The target was an ASCH domain-containing protein from bacteria, possibly a single domain of a longer chain. The site recognised by the binder, an antibody Fv, consisted mainly of a short loop and the helices on either side of it. All structures were computed, and the effect of each change was inferred from those predictions, with nothing measured.

Target sequence: MMKFSKEYSKLTKKRFTTIRKNTRRYKPESIYDIITPKQKFRARIISREYITKKDITDFIALYDADCFYKRELIELLEKWYGEHFDDFVLITLERIDE

Starting design: VH: QVQLQESGPGLVKPSETLSLTCTVSGFSVSFYPLHWVRQAPGKGLEWLGVISYLGKTYYNTPFTSRLTISVDTSKNQFSLKLSSVTAADTAVYYCARGEDGALDHWGQGTLVTVSS VL: EIVLTQSPDFQSVTPKEKVTITCRASQSVKTYLHWYQQKPDQSPKLLIKHASTLESGIPSRFSGSGSGTDFTLTINSLEAEDAATYYCQQDYSYPWTFGQGTKLEIK

Folding the sequences together gives this model.
Amino acid sequence: MMKFSKEYSKLTKKRFTTIRKNTRRYKPESIYDIITPKQKFRARIISREYITKKDITDFIALYDADCFYKRELIELLEKWYGEHFDDFVLITLERIDE
Amino acid sequence: QVQLQESGPGLVKPSETLSLTCTVSGFSVSFYPLHWVRQAPGKGLEWLGVISYLGKTYYNTPFTSRLTISVDTSKNQFSLKLSSVTAADTAVYYCARGEDGALDHWGQGTLVTVSS
Amino acid sequence: EIVLTQSPDFQSVTPKEKVTITCRASQSVKTYLHWYQQKPDQSPKLLIKHASTLESGIPSRFSGSGSGTDFTLTINSLEAEDAATYYCQQDYSYPWTFGQGTKLEIK
């Protein structure tokens, strides 16, 4: 199961992303229950890309986290994982209809 | 070439709503945060707020109850409404594009006078 | 909210001289501080971003320095067209804020 703390705008799309710390979970083709404050649905992992904070663009920050600028997302990640932590995955998910 | 152009009425009566539109060319409003800034005659620059193409906004504290910024991605435009205006809202209003925390392109500005 | 205080408010300057303008933040803004030039009856124009990075197309006589709370804009050999009002702006936190401005005139 993957939890989201708010109704990110990306969650209305057929495909969407999430940035998580790099772990051994989140394998391609795995199916996850997506749980938000207002909804629950299933999604399949399409891809997993290893990224660092340097790879975060303004486009990623807006689409993934509803941030205006990449610095805002980078600072959130640093608050959650520590200033020196830099080992993340960008996960692409596809919503499973029905 | 990147261009931003403000448009709207130059004269607004007290207590009414100031309404401006920024028309953008040379880039898509879907790729950049968009800002409104104003400047009262003879005074400095005052940041009003920002919008993303998804409709997320942040407004400067004095304006949170009166300001609405909106975006129309199909028209490549974004707009400002400021309700309950007074003479203190007389200013040149600028729209501007945000990049990496700076305002790298500005419209030419439009003077809005609040007068009875 | 972060207050930016510029010094001086006004300066009359002879061409070819070196000019410095300061901006002091009420708390650290790291390097998230930018400088704008506004000529009479014109829109502001971005000069320097992130304290020290010169914007494309801006003459090399302009430079910026500083971090934390104390920042400086320098014009190393003033030209007549540099007569303008200069503003600093921070994006470290919302709301974004501008300094009150520094007006330069030639003479």
């Amino acid at each position: 199961m993957m939890k989201f703390s708010k109704e990110y705008s990306k969650l209305t799309k057929k495909r969407f992303t999430t940035i998580r710390k790099n772990t051994r979970r989140y394998k391609p083709e795995s199916i996850y229950d997506i749980i938000t404050p207002k909804q629950k649905f299933r999604a399949r992992i399409i891809s997993r890309e290893y990224i660092t904070k340097k790879d975060i663009t303004d486009f990623i920050a807006l689409y993934d986290a509803d941030c205006f600028y990449k610095r805002e997302l980078i600072e959130l990640l640093e608050k959650w994982y520590g200033e020196h932590f830099d080992d993340f995955v960008l996960i692409t998910l596809e919503r499973i209809d029905e | 070439q990147v261009q931003l152009q403000e448009s709207g009425p130059g004269l607004v009566k007290p207590s009414e709503t100031l309404s401006l539109t920024c028309t953008v060319s040379g880039f898509s409003v879907s790729f950049y945060p968009l800002h409104w800034v104003r400047q009262a005659p003879g005074k400095g620059l005052e940041w009003l707020g920002v919008i993303s193409y998804l409709g997320k906004t942040y407004y400067n504290t004095p304006f949170t109850s009166r300001l609405t910024i909106s975006v129309d991605t199909s028209k490549n435009q974004f707009s400002l409404k400021l309700s309950s205006v007074t003479a203190a809202d007389t200013a040149v209003y600028y729209c501007a594009r945000g990049e990496d925390g700076a305002l790298d392109h500005w419209g030419q500005g439009t003077l809005v006078t609040v007068s009875s | 909210e972060i207050v930016l205080t510029q010094s001086p408010d006004f300066q009359s300057v002879t061409p070819k001289e070196k000019v410095t303008i300061t901006c002091r933040a009420s708390q650290s803004v790291k390097t998230y501080l930018h400088w704008y030039q506004q000529k009479p009856d014109q829109s502001p124009k971005l000069l320097i971003k992130h304290a020290s990075t010169l914007e494309s197309g801006i003459p090399s006589r302009f430079s910026g320095s500083g971090s934390g709370t104390d920042f400086t804009l320098t014009i190393n050999s003033l030209e007549a067209e540099d007569a303008a009002t200069y503003y600093c702006q921070q994006d470290y936190s919302y709301p974004w804020t501008f300094g009150q401005g520094t007006k330069l005139e030639i003479k």

Residues were numbered sequentially along each chain, not by an antibody scheme. Binder residues are marked VH or VL, and unmarked ones belong to the target. In the starting design, loop residues F68 and Y69 lay against VH P33, H35, V50, S52 and K56 and VL Y94 and W96. On one flank, VH F31 and Y53 covered F59, L62 and Y63; on the other, VL Y32, D91 and Y92 gathered around R71.

## Trial 1: VH S52T

VH S52, which rested against F68 from CDR-H2, was changed to threonine. The change was predicted to disfavor binding relative to the starting design. No reliable complex emerged, so crowding by the added methyl group was only a possible explanation.

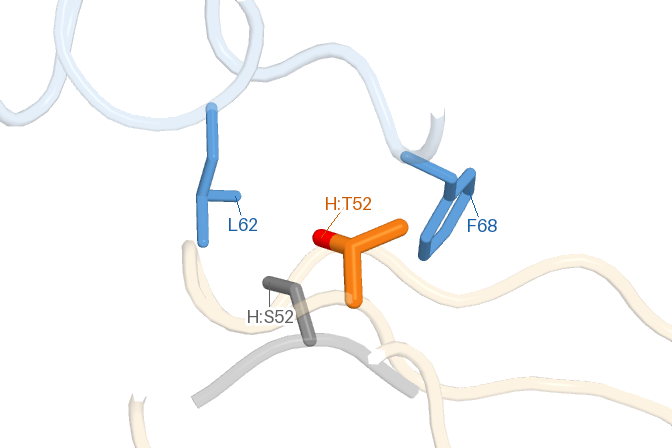
VH S52T overlaid on the earlier pose near L62 and F68, with the old side chain gray, the new one orange and target residues blue. The close-ups each come from a single predicted structure, whose polar contacts are dashed; a bond that most other predictions lack is treated as absent in the text.

## Trial 2: VH V50Q

Glutamine replaced VH V50, another CDR-H2 contact of F68. In this variant, predicted recognition was far poorer than in the starting design. The binder could not be placed with confidence; a longer, polar side chain probably suited the nonpolar ring badly.

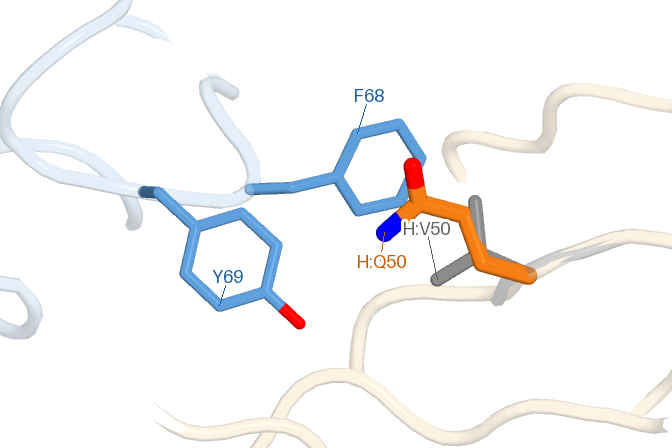
VH V50Q overlaid on the earlier pose, with F68 and Y69.

## Trial 3: VH V50F

The same valine beside F68 was changed to phenylalanine. This was expected to weaken the complex greatly, and the starting design was retained. The pose was again uncertain. Since both a polar and a nonpolar enlargement fared badly, space was the likely constraint.

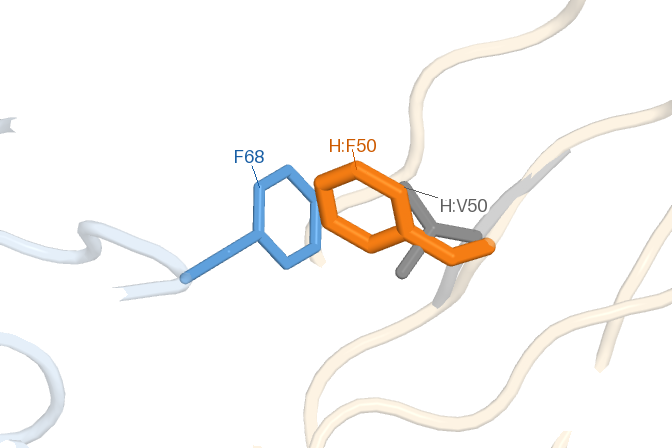
VH V50F overlaid on the earlier pose, with F68.

## Trial 4: VH L54I

VH L54 in CDR-H2, which only grazed S9, L62 and D66, became isoleucine. The change greatly improved modelled binding and was carried forward.

Isoleucine settled against S9 and D66. Elsewhere, VH F31 reached Y63 and VH D100 gained a backbone hydrogen bond to D58, although VH Y53 lost its hydrogen bond to Y63. Branching closer to the backbone may have improved the local fit and let neighbouring loops seat better.

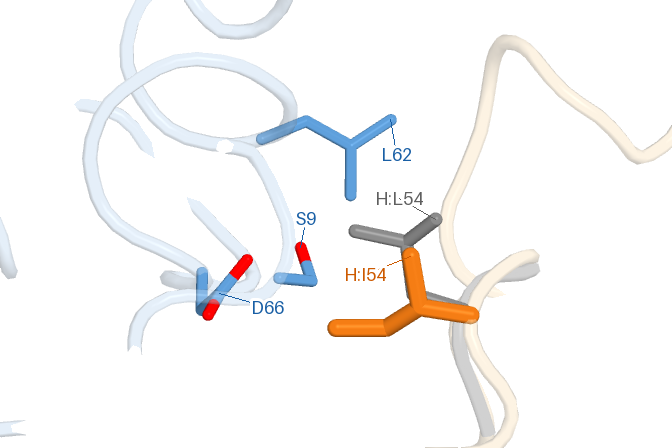
VH L54I with S9, L62 and D66.

## Trial 5: VH D100E

Glutamate replaced VH D100 in CDR-H3, which formed a salt bridge with K70 and a backbone hydrogen bond to D58, but lay near the negative charge of D58. Given this change, the binder was predicted to bind better, and it became the best design so far.

Glutamate preserved both bonds, packed against K70 and no longer crowded the like charge. Its extra methylene probably eased repulsion while keeping the lysine within reach.

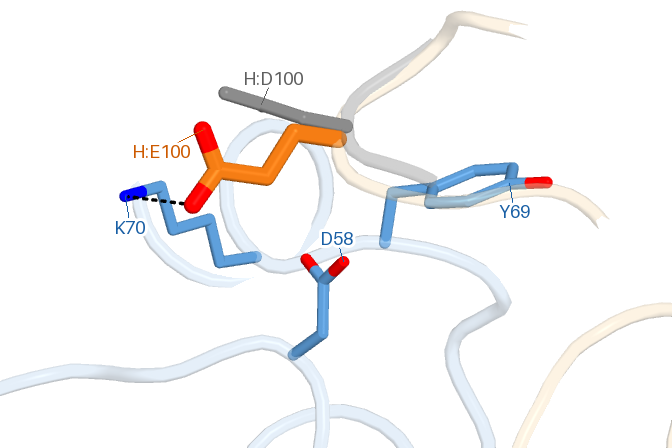
VH D100E with D58, Y69 and K70.

## Trial 6: VH K56N

VH K56 in CDR-H2, which hydrogen-bonded to the D66 backbone and lay against F68, became asparagine. This variant underperformed the best design so far in computed binding and was set aside. Contact with F68 remained and VH H35 gained packing with Y69, but the bond to D66 disappeared, presumably because asparagine was too short.

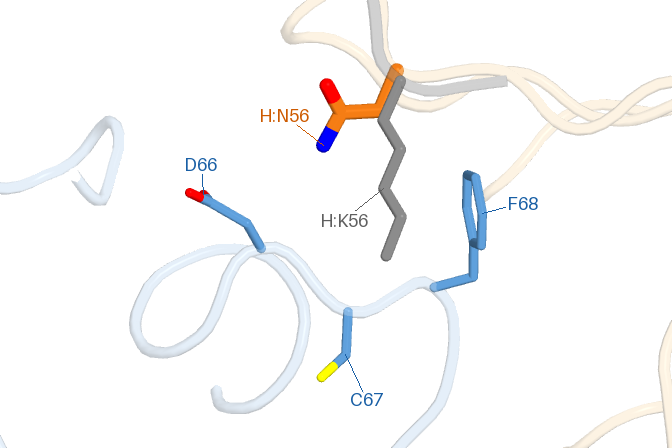
VH K56N with D66, C67 and F68.

## Trial 7: VH Y58M

Methionine replaced VH Y58, a CDR-H2 residue in marginal contact with F68. The change had a roughly neutral influence on predicted binding and was not kept. Methionine did pack against F68, but that ring already had several partners and perhaps gained little from another.

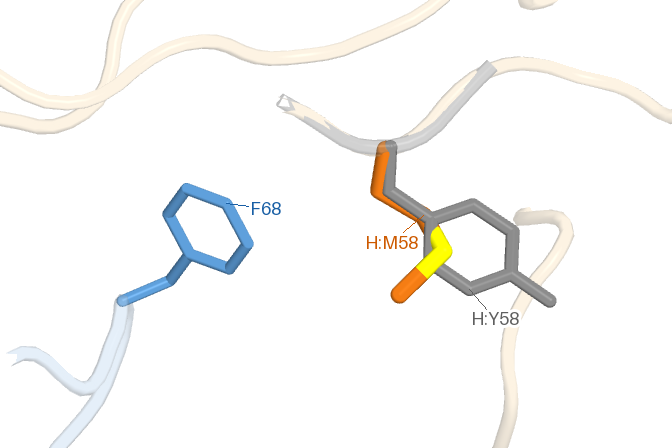
VH Y58M with F68.

## Trial 8: VH Y53L

VH Y53 in CDR-H2, whose ring covered L62 and Y63, was changed to leucine. Modelled recognition was far poorer than in the best design so far.

Leucine made no consistent contact with the target, and VH E100 lost its backbone bond to D58. New packing by VH H35, I54 and K56 did not compensate. Spanning this helical surface seemed to require the reach and flat face of the ring.

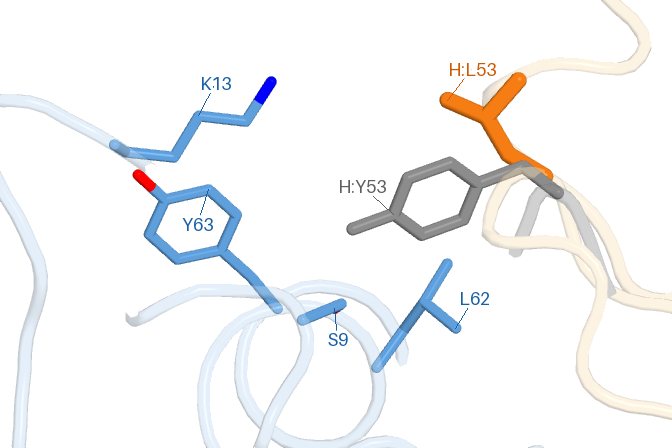
VH Y53L with S9, K13, L62 and Y63.

## Trial 9: VL Y32R

Arginine replaced VL Y32, which lay against R71 from CDR-L1. The change was expected to weaken the complex substantially.

The new side chain still touched R71 and formed a salt bridge with E75, but it brought positive charges together. VH E100 also lost packing with K70, while VH H35 gained it with Y69. Exchanging an aromatic partner of R71 for a repelling one probably outweighed the bridge.

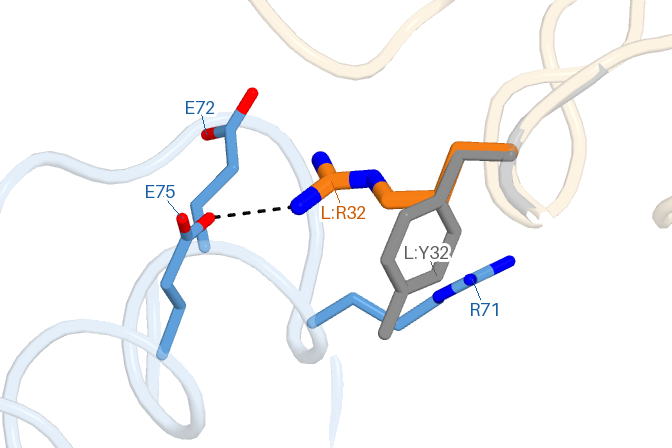
VL Y32R with R71, E72 and E75, the old binder overlaid on the new pose.

## Trial 10: VH G101P

VH G101 in CDR-H3, which only brushed Y69, became proline. With this change, the binder was predicted to bind far worse.

Proline found no stable contact. VH F31 lost F59, VH I54 moved from S9 and D66 to L62 and Y63, and VH S52 gained L62. These distant effects suggested that restricting a flexible glycine backbone had shifted the seating of VH.

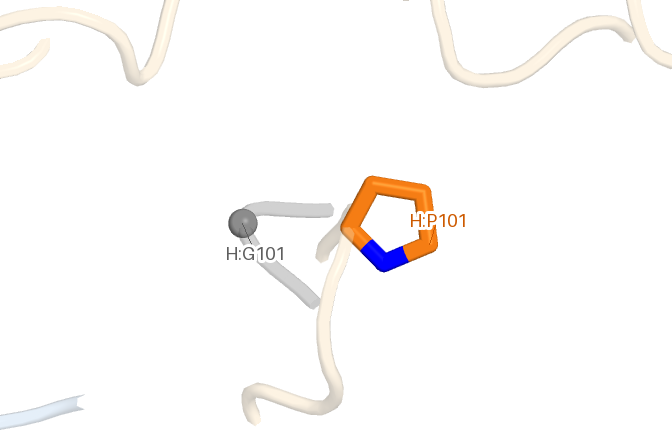
VH G101P, the old binder overlaid on the new pose, with no target residue near enough to draw.

## Trial 11: VH K56F

Phenylalanine replaced VH K56, the lysine touching F68 and bonded to the D66 backbone. The variant fell far behind the best design so far in predicted binding.

The ring packed against both residues but could not donate the hydrogen bond. VH I54 exchanged S9 and D66 for L62, and VH E100 lost its bond to D58. As with asparagine, losing the bond to D66 probably mattered, here compounded by bulk.

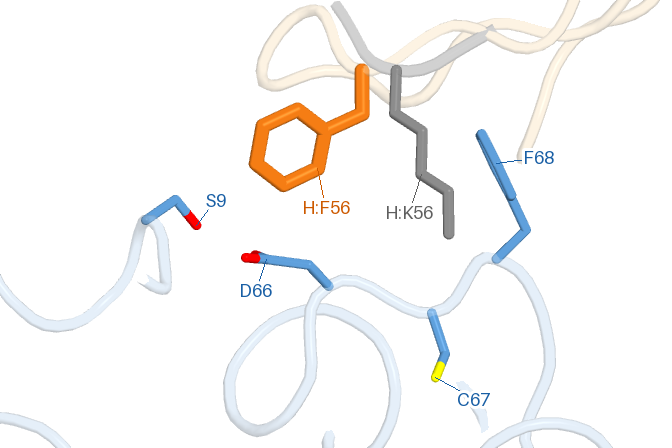
VH K56F with S9, D66, C67 and F68.

## Trial 12: VH G98V

VH G98 in CDR-H3, which scarcely reached Y69, was changed to valine. The computed influence on binding was about neutral, and glycine was retained. Valine packed against Y69, but VH E100 lost its backbone bond to D58 and its packing with K70, so gain and loss may have cancelled.

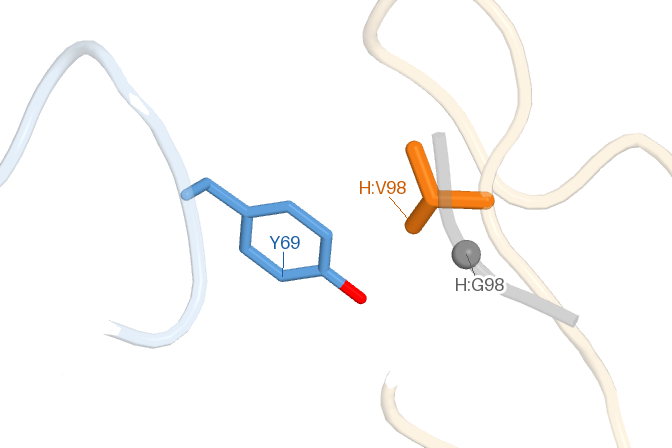
VH G98V with Y69.

## Trial 13: VH S52T

Threonine again replaced VH S52 beside F68, now in a design containing VH I54 and E100. Predicted recognition was far poorer than in the best design so far.

Threonine touched L62 as well as F68, and VH Y58 gained packing with F68, while VL Y94 lost packing with E72. These contacts did not readily explain so large a penalty, although both trials suggested little room for a branched side chain.

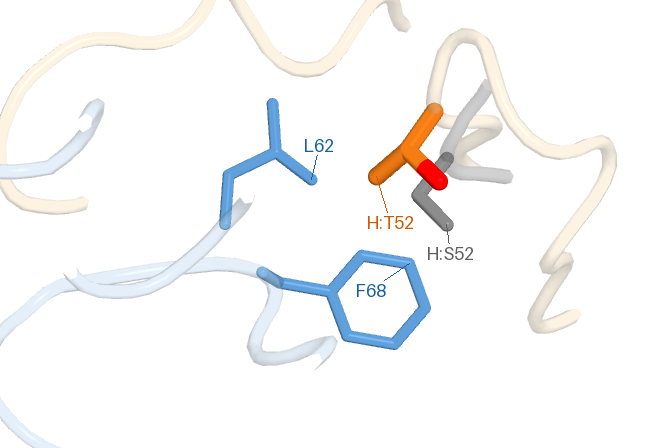
VH S52T with L62 and F68.

## Trial 14: VH G98D

Aspartate was placed at VH G98, at the edge of contact with Y69. It was expected to weaken the complex severely. No dependable pose was obtained, but partly burying a charge beside an aromatic ring could have been costly.

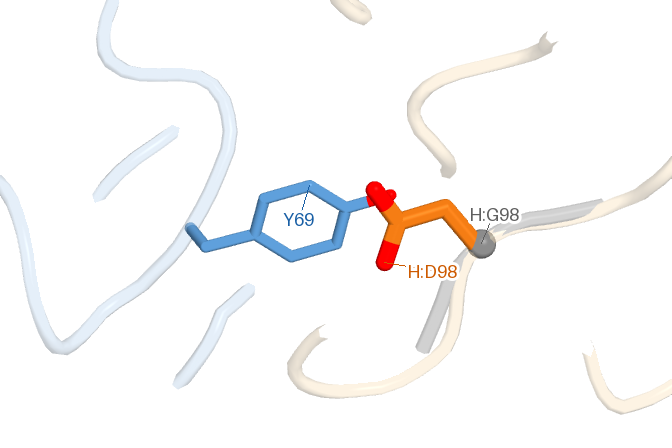
VH G98D overlaid on the earlier pose, with Y69.

## Trial 15: VH G98M

The same glycine near Y69 was changed to methionine, which greatly worsened modelled binding. The arrangement of the complex was uncertain. Because methionine is uncharged, its length was the more plausible difficulty.

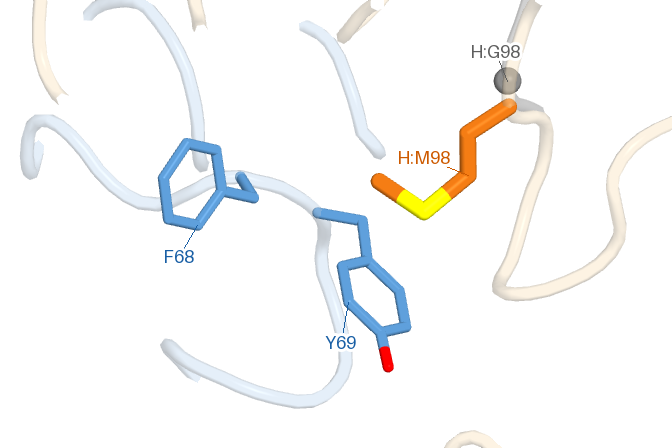
VH G98M with F68 and Y69.

## Trial 16: VH G98L

Leucine was then substituted for VH G98, again next to Y69. Given leucine, the binder was predicted to bind far worse, and glycine stayed. With no trustworthy pose, the reason could only be inferred: the position seemed to accommodate compact valine, but nothing longer or charged.

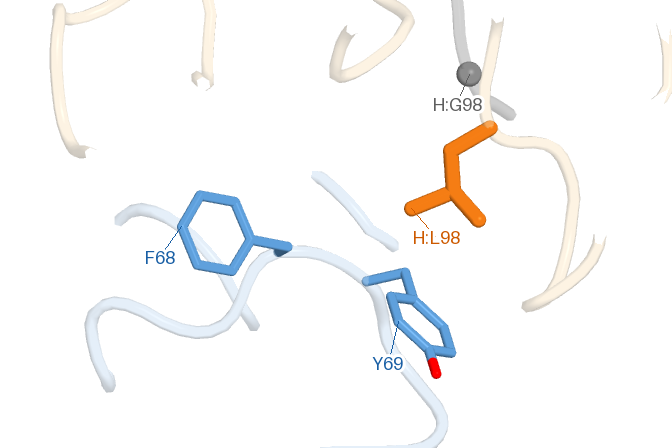
VH G98L with F68 and Y69.

## Trial 17: VL Y92K

VL Y92 in CDR-L3, which made a backbone hydrogen bond to R71, became lysine. This variant outperformed the best design so far in predicted binding and replaced it.

The backbone bond survived, lysine formed a salt bridge with E75, and VH H35 gained packing with Y69. Like VL Y32R, the change put a positive charge near R71. Here, however, R71 kept its aromatic partner, which may have let the bridge outweigh the repulsion.

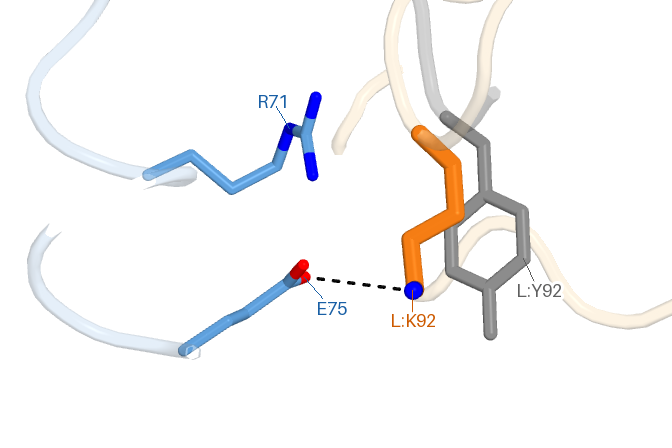
VL Y92K with R71 and E75.

## Trial 18: VL Y94E

Glutamate replaced VL Y94 in CDR-L3, which lay against F68 and E72 and hydrogen-bonded to the latter. The change was predicted to disfavor binding strongly and was not kept. Those contacts vanished, leaving a negative charge near E72. Although VH Y58 gained contact with F68, lost packing and repulsion probably dominated.

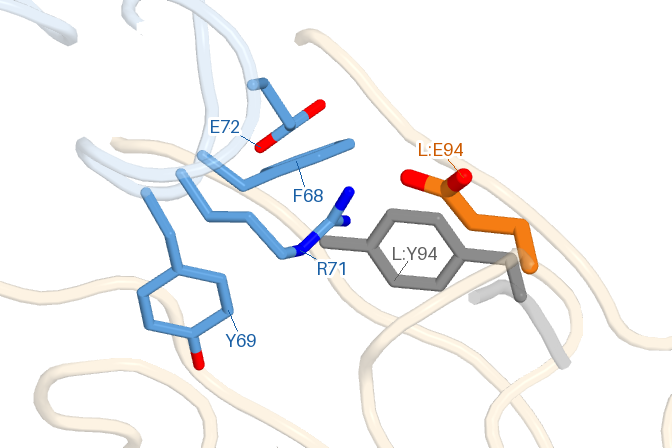
VL Y94E with F68, Y69, R71 and E72.

## The resulting design

The best design overall combined VH L54I, VH D100E and VL Y92K. It ranked far above the starting design in predicted binding, and its interface was modelled with confidence.

Final design: VH: QVQLQESGPGLVKPSETLSLTCTVSGFSVSFYPLHWVRQAPGKGLEWLGVISYIGKTYYNTPFTSRLTISVDTSKNQFSLKLSSVTAADTAVYYCARGEEGALDHWGQGTLVTVSS VL: EIVLTQSPDFQSVTPKEKVTITCRASQSVKTYLHWYQQKPDQSPKLLIKHASTLESGIPSRFSGSGSGTDFTLTINSLEAEDAATYYCQQDKSYPWTFGQGTKLEIK

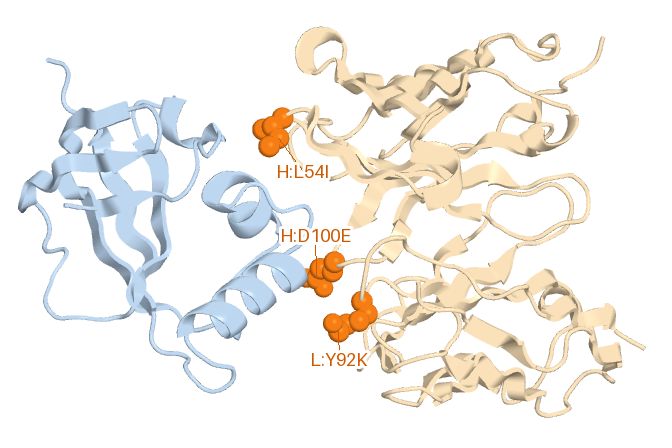
The whole final complex, with the target pale blue, the binder pale orange and side chains differing from the start as orange spheres.

The predictions favored a binder that enclosed F68 and Y69 without crowding them, using small side chains at VH 50 and 52 and tyrosine at VL 94. VH F31, P33 and H35 and VL D91 and W96 also carried the interface, but were never varied. On the flanking helices, aromatic rings were preferred at VH 53, against L62 and Y63, and at VL 32, against R71. Around the edge, the favored residues were isoleucine at VH 54 for S9 and D66, lysine at VH 56 for the D66 backbone, glutamate at VH 100 for K70, and lysine at VL 92 for E75.

The predictions argued against enlarging VH 50 or 52, removing the long hydrogen-bond donor at VH 56, placing long or charged residues at VH 98, and introducing proline at VH 101. Charge was favored where it reached an opposite charge and left existing packing intact, but not where it replaced an aromatic contact and faced a like charge.